The target is CutA1, a divalent ion tolerance protein from Polynucleobacter. Its site combines helices bearing charged side chains, strands bearing aromatic ones, and a loop with exposed backbone. All structures and binding changes here come from a structure prediction model, not from measurement.

Target sequence: MPQTPQDNLDAMLLVITSLPSVDTAKALAKDLIESRLAACVQLQEGIQSLYRWEGKICEAQEVLLSAKTMATKWAEISAFIQDKHPYELPEILAFSPEQYEYQYGKWAKSEVNSKS

Starting minibinder, 94 residues: MNVLDYLNMTFEEGGPRAFAVIEKKEGVTEEEKERVLEGMTRLAAMTRAEFIAEFRRMARAHGFDWSERKLRIARKGIRAQARVLQLKAEEARR

In silico complex, binder last:
């Protein structure tokens, strides 16, 4: 059954944020999974970030955190990441997959909808 | 070095991502690291109001005054670092 990125039922959501180190990223990943806010979290090191801040071009090495969750969890997962994140203004973005394999989506939904 | 000295140094070095995790900081002895870790853990356990009051008291004792924005940034970094330290301590008990 195809899923639309729109919204209205238990569509999957991919949420990303960037962290200053692998250890901070692992800590957030464990908390997301233990809180049932993400079914799976992937971490990617080796990210170079460039951005303008207070008139200057800044550079940083970061770790990209990618969490698989459900669209119905967006408000909660984004607030959770904001609260736990070391940055004042963390990058927190969401993407809706156009397609995803049915059994994988069913598993993800069960992991984030389960009571612990 | 105590947690205030560490935080002041790391904040002075950076922009919006100013609070580096302690494992990246070179030149810190294990004894200094333990003091900083204990301070961060204590501060991380406070409510926002308790943190602001305690941090301002420490900062005034060292002759500086941080804005509300800097205090908020410091608290976020301290809480994130304290969580890392908690997990590492759990691993090390083996």

Initially, the binder's loop residues Pro16 and Arg17 sit against the target's strands around Tyr51. The binder's third helix runs from target Glu88, past Pro86 in the same loop, to the target helix spanning Asp23 to Glu34. Each design is made from the best one so far, called the parent sequence.

The first design, with E23K, V84G and L87Q, is predicted to bind far more loosely than the parent sequence. Binder Val84 originally rests on target Asp23 and Thr24, and binder Leu87 on target Ala27 and Lys30. The variant cannot be placed reliably, so its contacts are unknown. Losing nonpolar surface and putting glycine in a helix probably outweigh any relief from removing the binder's negative Glu23 near target Asp23.

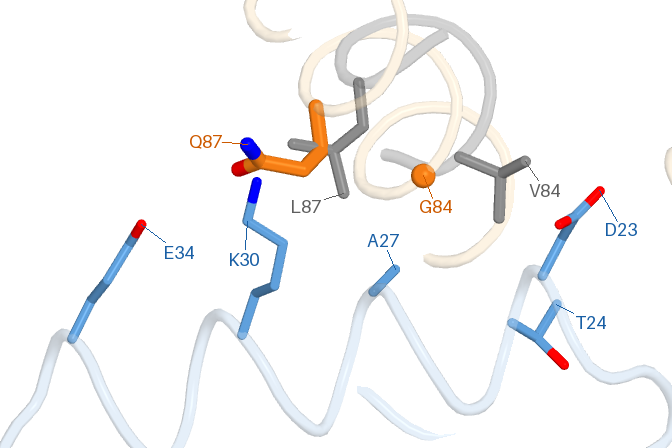
L87Q and V84G, laid onto the parent's pose near target Asp23, Thr24, Ala27 and Lys30, with old side chains gray, new ones orange and target residues blue. Throughout, dashed lines are the polar contacts of just the one model drawn; the description keeps to bonds found in a majority of the models.

Together, E23D, R69E and R72K are predicted to weaken binding to the target. In the binder, position 23 remains acidic beside target Asp23, and Lys72 preserves a salt bridge to target Glu88. Arg69 also pairs with that glutamate and lies against it, whereas Glu69 makes no lasting contact. This charge reversal is the likeliest cause, although it is not tested separately.

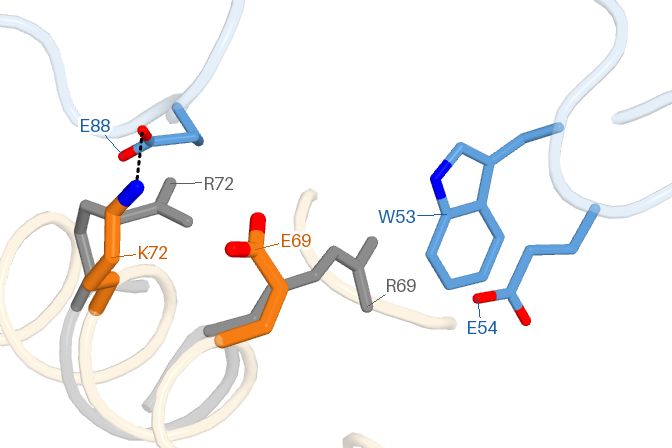
R69E and R72K, with target Trp53, Glu54 and Glu88.

The next mutation is G77I, and the computed verdict is that it stabilizes binding. Glycine and isoleucine at this third-helix position both merely graze target Pro86, so the contacts do not explain the gain. The design becomes the parent sequence.

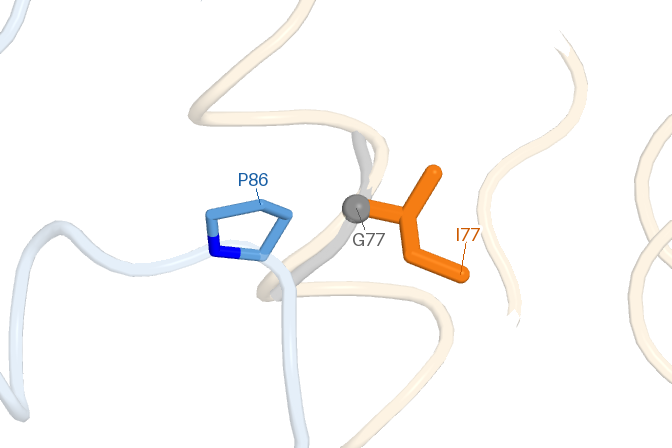
G77I beside target Pro86.

G14K in the binder's loop, when compared with the parent sequence, produces roughly equivalent predicted binding. Glycine brushes target Tyr51, while lysine finds no steady partner. Binder Phe19 gains contact with target Tyr87 without evident benefit, and the mutation is not kept.

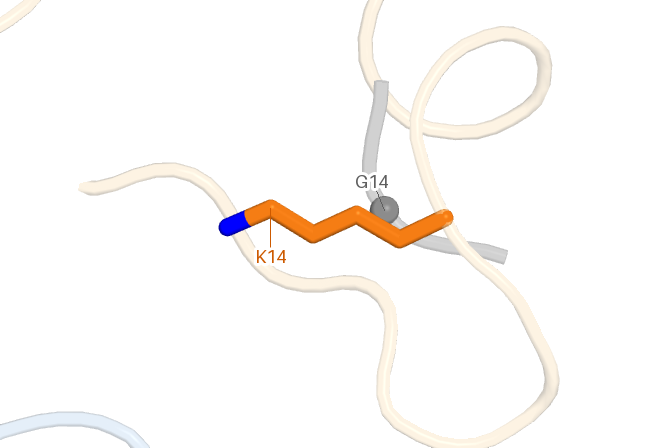
G14K, with no target residue close enough to draw.

R69L weakens modelled binding to the target. Leucine at this third-helix position still lies against target Glu88 but cannot form arginine's salt bridge. This suggests that the positive charge matters here, and that nonpolar contact is a poor substitute beside a carboxylate.

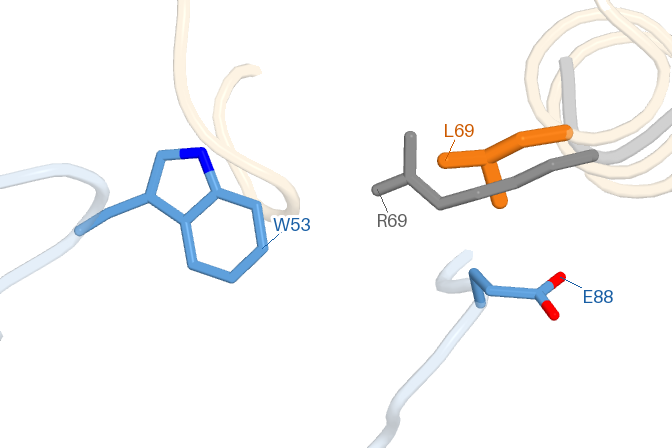
R69L, with target Trp53 and Glu88.

For K76R, the prediction is a less stable complex. Binder Lys76 reaches from the third helix to donate hydrogen bonds to the backbone of target Gln82, His85 and Tyr87. Arginine keeps the first two, along with contact with target Pro86, but loses the third. Lysine's compact ammonium group probably fits this cluster of carbonyls better than a broad, flat guanidinium of the same charge.

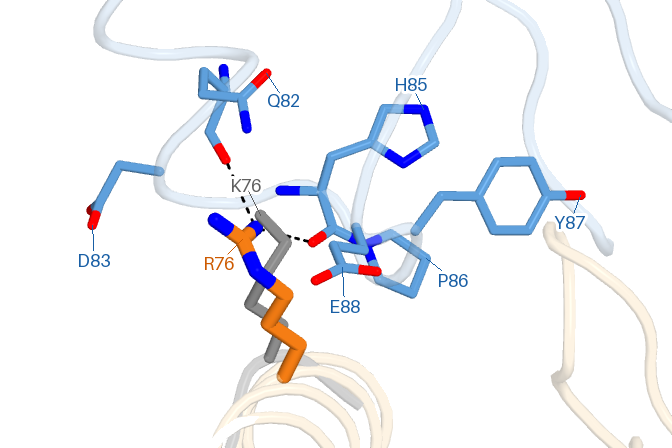
K76R among target Gln82, His85, Pro86 and Tyr87.

Against the parent sequence, A80R is expected to produce far looser binding. Binder Ala80 sits one helical turn beyond Lys76, with its methyl group against target Pro86. No dependable pose emerges for the variant, but a plausible reading is that a long, charged side chain cannot fit where the two proteins approach so closely.

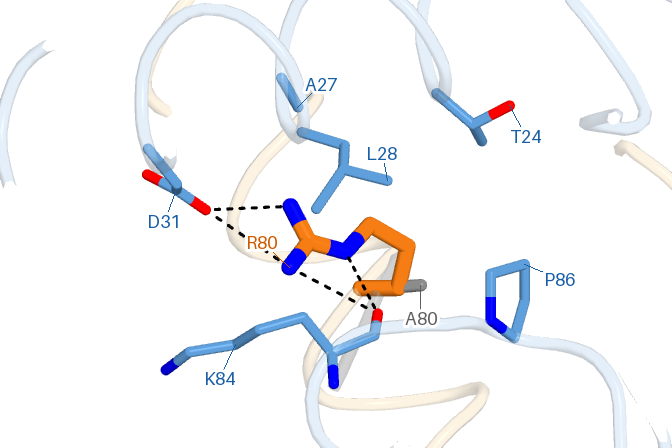
A80R, with target Thr24, Ala27, Asp31 and Pro86.

G14K, F19H and K24E together strengthen predicted binding, and all three enter the parent sequence. Binder Lys14 now lies against target Trp53. In the binder's second strand, Phe19 contacts target Pro20, Thr24 and Pro86, whereas its replacement His19 meets target Tyr87. Binder position 24 has no steady contact in either design.

Two hydrogen bonds also appear between the backbones, joining binder Pro16 to target Leu89 and binder Ala18 to target Glu88. They may more than repay the losses, which include the bond from binder Lys76 to target Tyr87 and the contact of binder Ala80 with target Pro86. Since G14K alone is neutral, the gain seems to need at least one of the other mutations, though neither can be singled out.

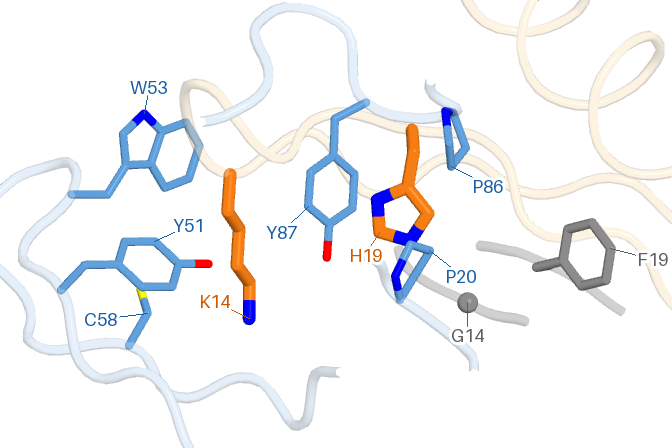
F19H and G14K, with the old binder laid onto the new pose, near target Pro20, Tyr51, Trp53 and Tyr87.

With R69M, the computed verdict is strongly destabilizing. The binder's salt bridge from position 69 to target Glu88 gives way to a glancing methionine contact, and the backbone bond from binder Pro16 to target Leu89 disappears. Binder Arg72 takes up a bridge to the same glutamate but apparently cannot compensate. As with leucine and glutamate, the result points to a need for positive charge at position 69.

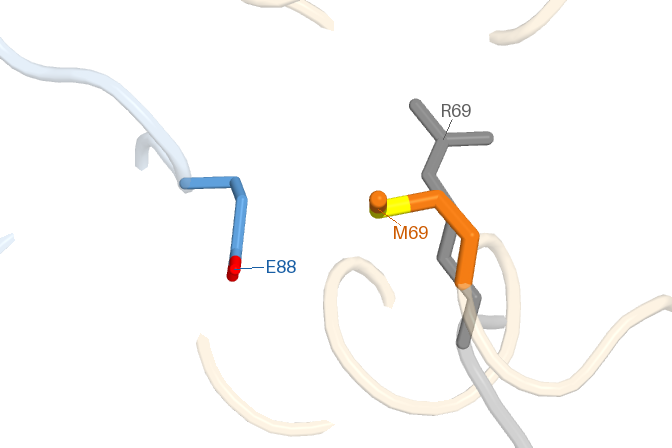
R69M beside target Glu88.

A18V, K76I and V84A in the binder produce much looser predicted binding than the parent sequence. Ile76 stays against target Pro86 and Glu88, but its side chain cannot donate hydrogen bonds to target Gln82 and His85. Binder Val18 touches target Tyr87 in place of the backbone bond to Glu88, while binder Ala84 retains valine's partners. The lost hydrogen bonds are the likelier cause, though the mutations are not separated.

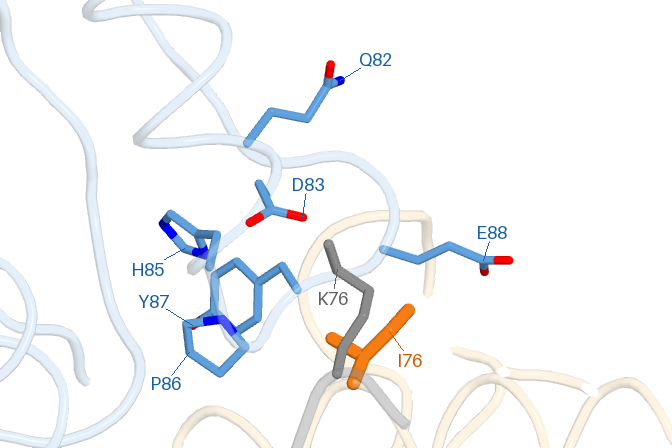
K76I, with target Gln82, His85, Pro86 and Glu88.

I77G is predicted to strengthen binding, and this return to the starting residue is carried forward. Isoleucine only skims target Pro86, and glycine has no steady contact. Elsewhere, binder Ala80 regains target Pro86 and binder His19 reaches target Pro20, while binder Arg79 loses a hydrogen bond to the backbone of target Asp83. Removing bulk may let the helix settle better alongside the rearranged loop. The opposite mutation helps in the starting design, so the preference here appears to depend on the surrounding sequence.

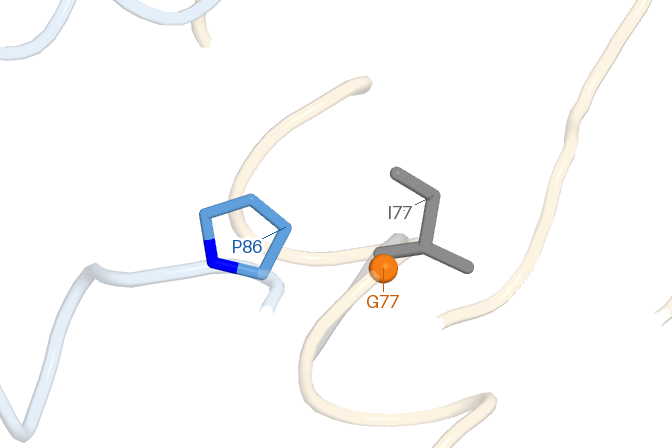
I77G beside target Pro86.

The next design combines K14F, A18Y and K76L, and is computed to be strongly destabilizing for binding. In the parent sequence, Lys14 lies against target Tyr51, Trp53 and Cys58, and its backbone hydrogen bonds to that tyrosine. Neither Phe14 nor Tyr18 in the binder holds a steady contact, and both backbone bonds to target Glu88 and Leu89 vanish as the pose shifts. Binder Leu76 also gives up the bonds to target Gln82 and His85. With loop and helix both disturbed, no single mutation can be blamed.

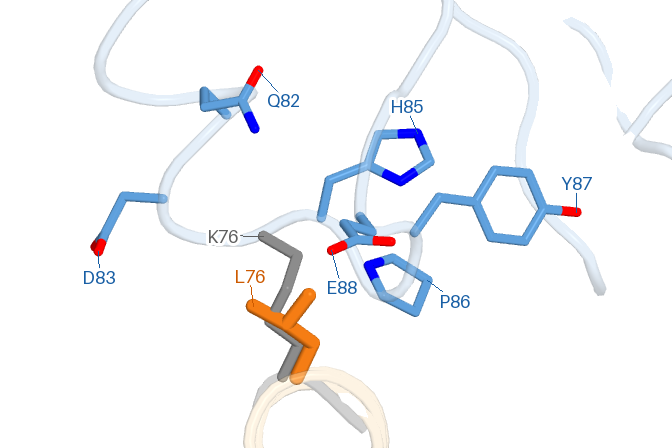
K76L, with target Gln82, His85, Pro86 and Glu88.

G15L, compared with the parent sequence, produces far looser modelled binding. Binder Gly15 only brushes target Trp53 and Glu88, and leucine makes no lasting contact. Yet the binder shifts, its Lys14 leaves target Trp53 and Cys58, and its Pro16 loses the bond to target Leu89. Glycine probably permits a backbone shape or close approach that its neighbours need.

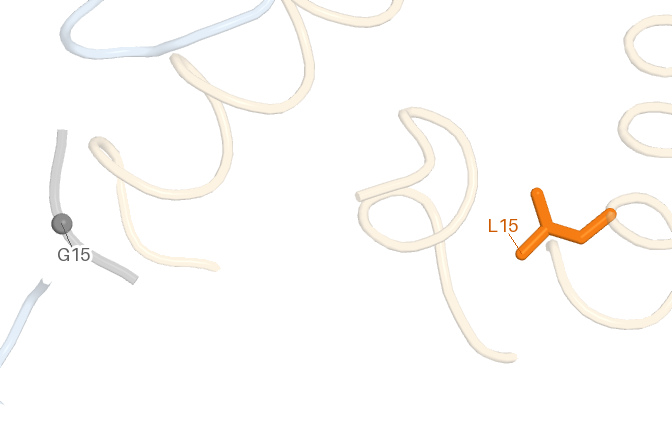
G15L, with the old binder laid onto the new pose and no target residue close enough to draw.

R17K leaves predicted binding essentially unchanged and is not adopted. Like arginine, lysine in this binder loop lies against target Tyr51, Glu62 and Tyr87 and forms a salt bridge with the glutamate. A long side chain ending in a positive charge seems sufficient here, whereas binder position 76 distinguishes between the two.

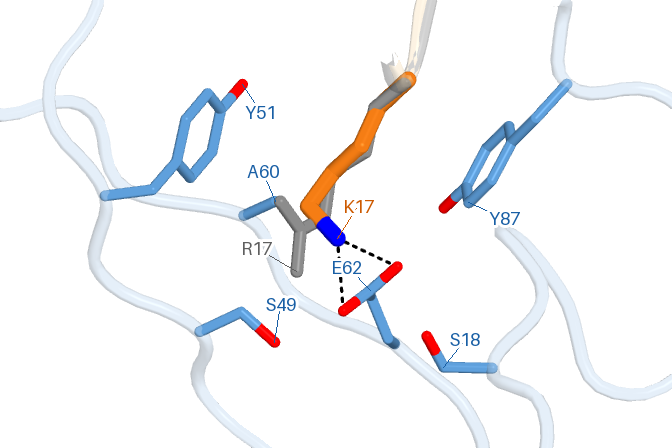
R17K among target Tyr51, Glu62 and Tyr87.

For R83A, the computed verdict is about neutral, and the parent sequence stays. Arg83, in the binder's third helix, forms salt bridges with target Asp31 and Glu34 and contacts Ala27, while alanine hardly reaches that surface. Binder Leu87 also trades target Ala27 for Lys26. The bridges may contribute little because water competes well for charged groups at a protein surface.

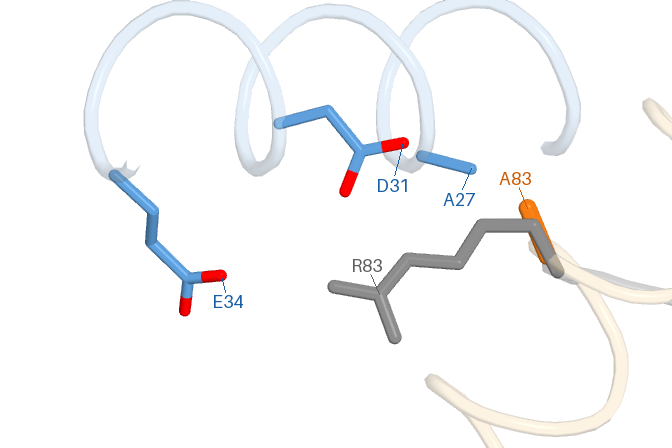
R83A, with target Ala27, Asp31 and Glu34.

R17Q, A18Q and E90R are predicted to produce far looser binding than the parent sequence. Binder Gln17 leaves target Tyr51, Glu62 and Tyr87 for Leu89, hydrogen bonding to its backbone. Binder Gln18 only grazes target Glu88, and both backbone-to-backbone bonds of the loop are lost. Binder position 90 stays marginal, moving from target Lys30 to Glu34. The loop mutations are therefore the more probable cause, though their shares are unknown.

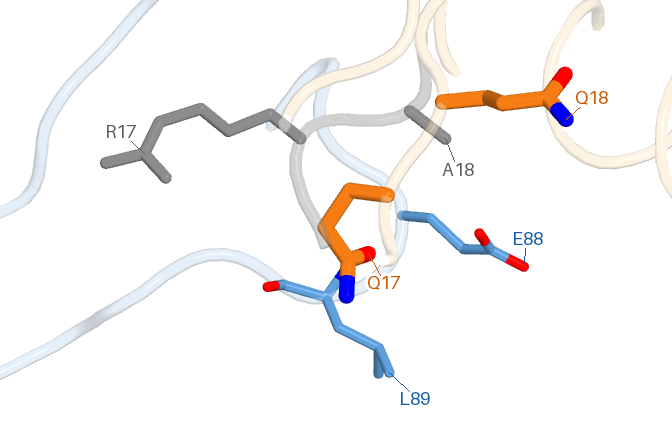
R17Q and A18Q, with the old binder laid onto the new pose, near target Glu88 and Leu89.

The best design overall is the one produced by I77G, which differs from the start by G14K, F19H and K24E. Its interface is modelled with confidence, and it is predicted to bind far better than the starting design.

Final sequence: MNVLDYLNMTFEEKGPRAHAVIEEKEGVTEEEKERVLEGMTRLAAMTRAEFIAEFRRMARAHGFDWSERKLRIARKGIRAQARVLQLKAEEARR

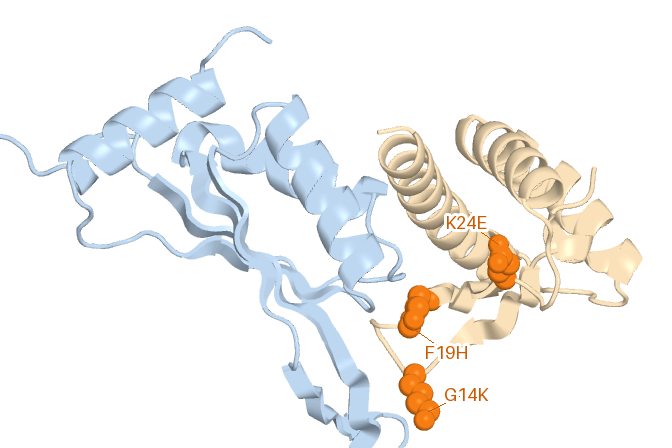
The final complex, with the target pale blue, the binder pale orange and side chains that differ from the start as orange spheres.

The predictions favor a binder that holds the target's His85 to Leu89 loop with both a helix and a loop of its own. On the binder helix, they favor lysine at 76 for the target's backbone carbonyls, arginine at 69 for target Glu88, and a small residue at 80 over target Pro86. Nonpolar side chains at binder positions 84 and 87 look useful, though that evidence comes from combined mutations. Binder Arg83 is replaceable, and position 77 depends on context.

In and beside the binder loop, they favor Lys14 against the target's aromatic strands, in combination with His19 and Glu24, along with glycine at 15 and arginine or lysine at 17 for target Glu62. Binder Pro16 and Ala18 supply the backbone bonds to target Leu89 and Glu88. The predictions argue against bulk at binder positions 15 and 80, and possibly 18, and against trading the charged groups at 69 and 76 for nonpolar contact.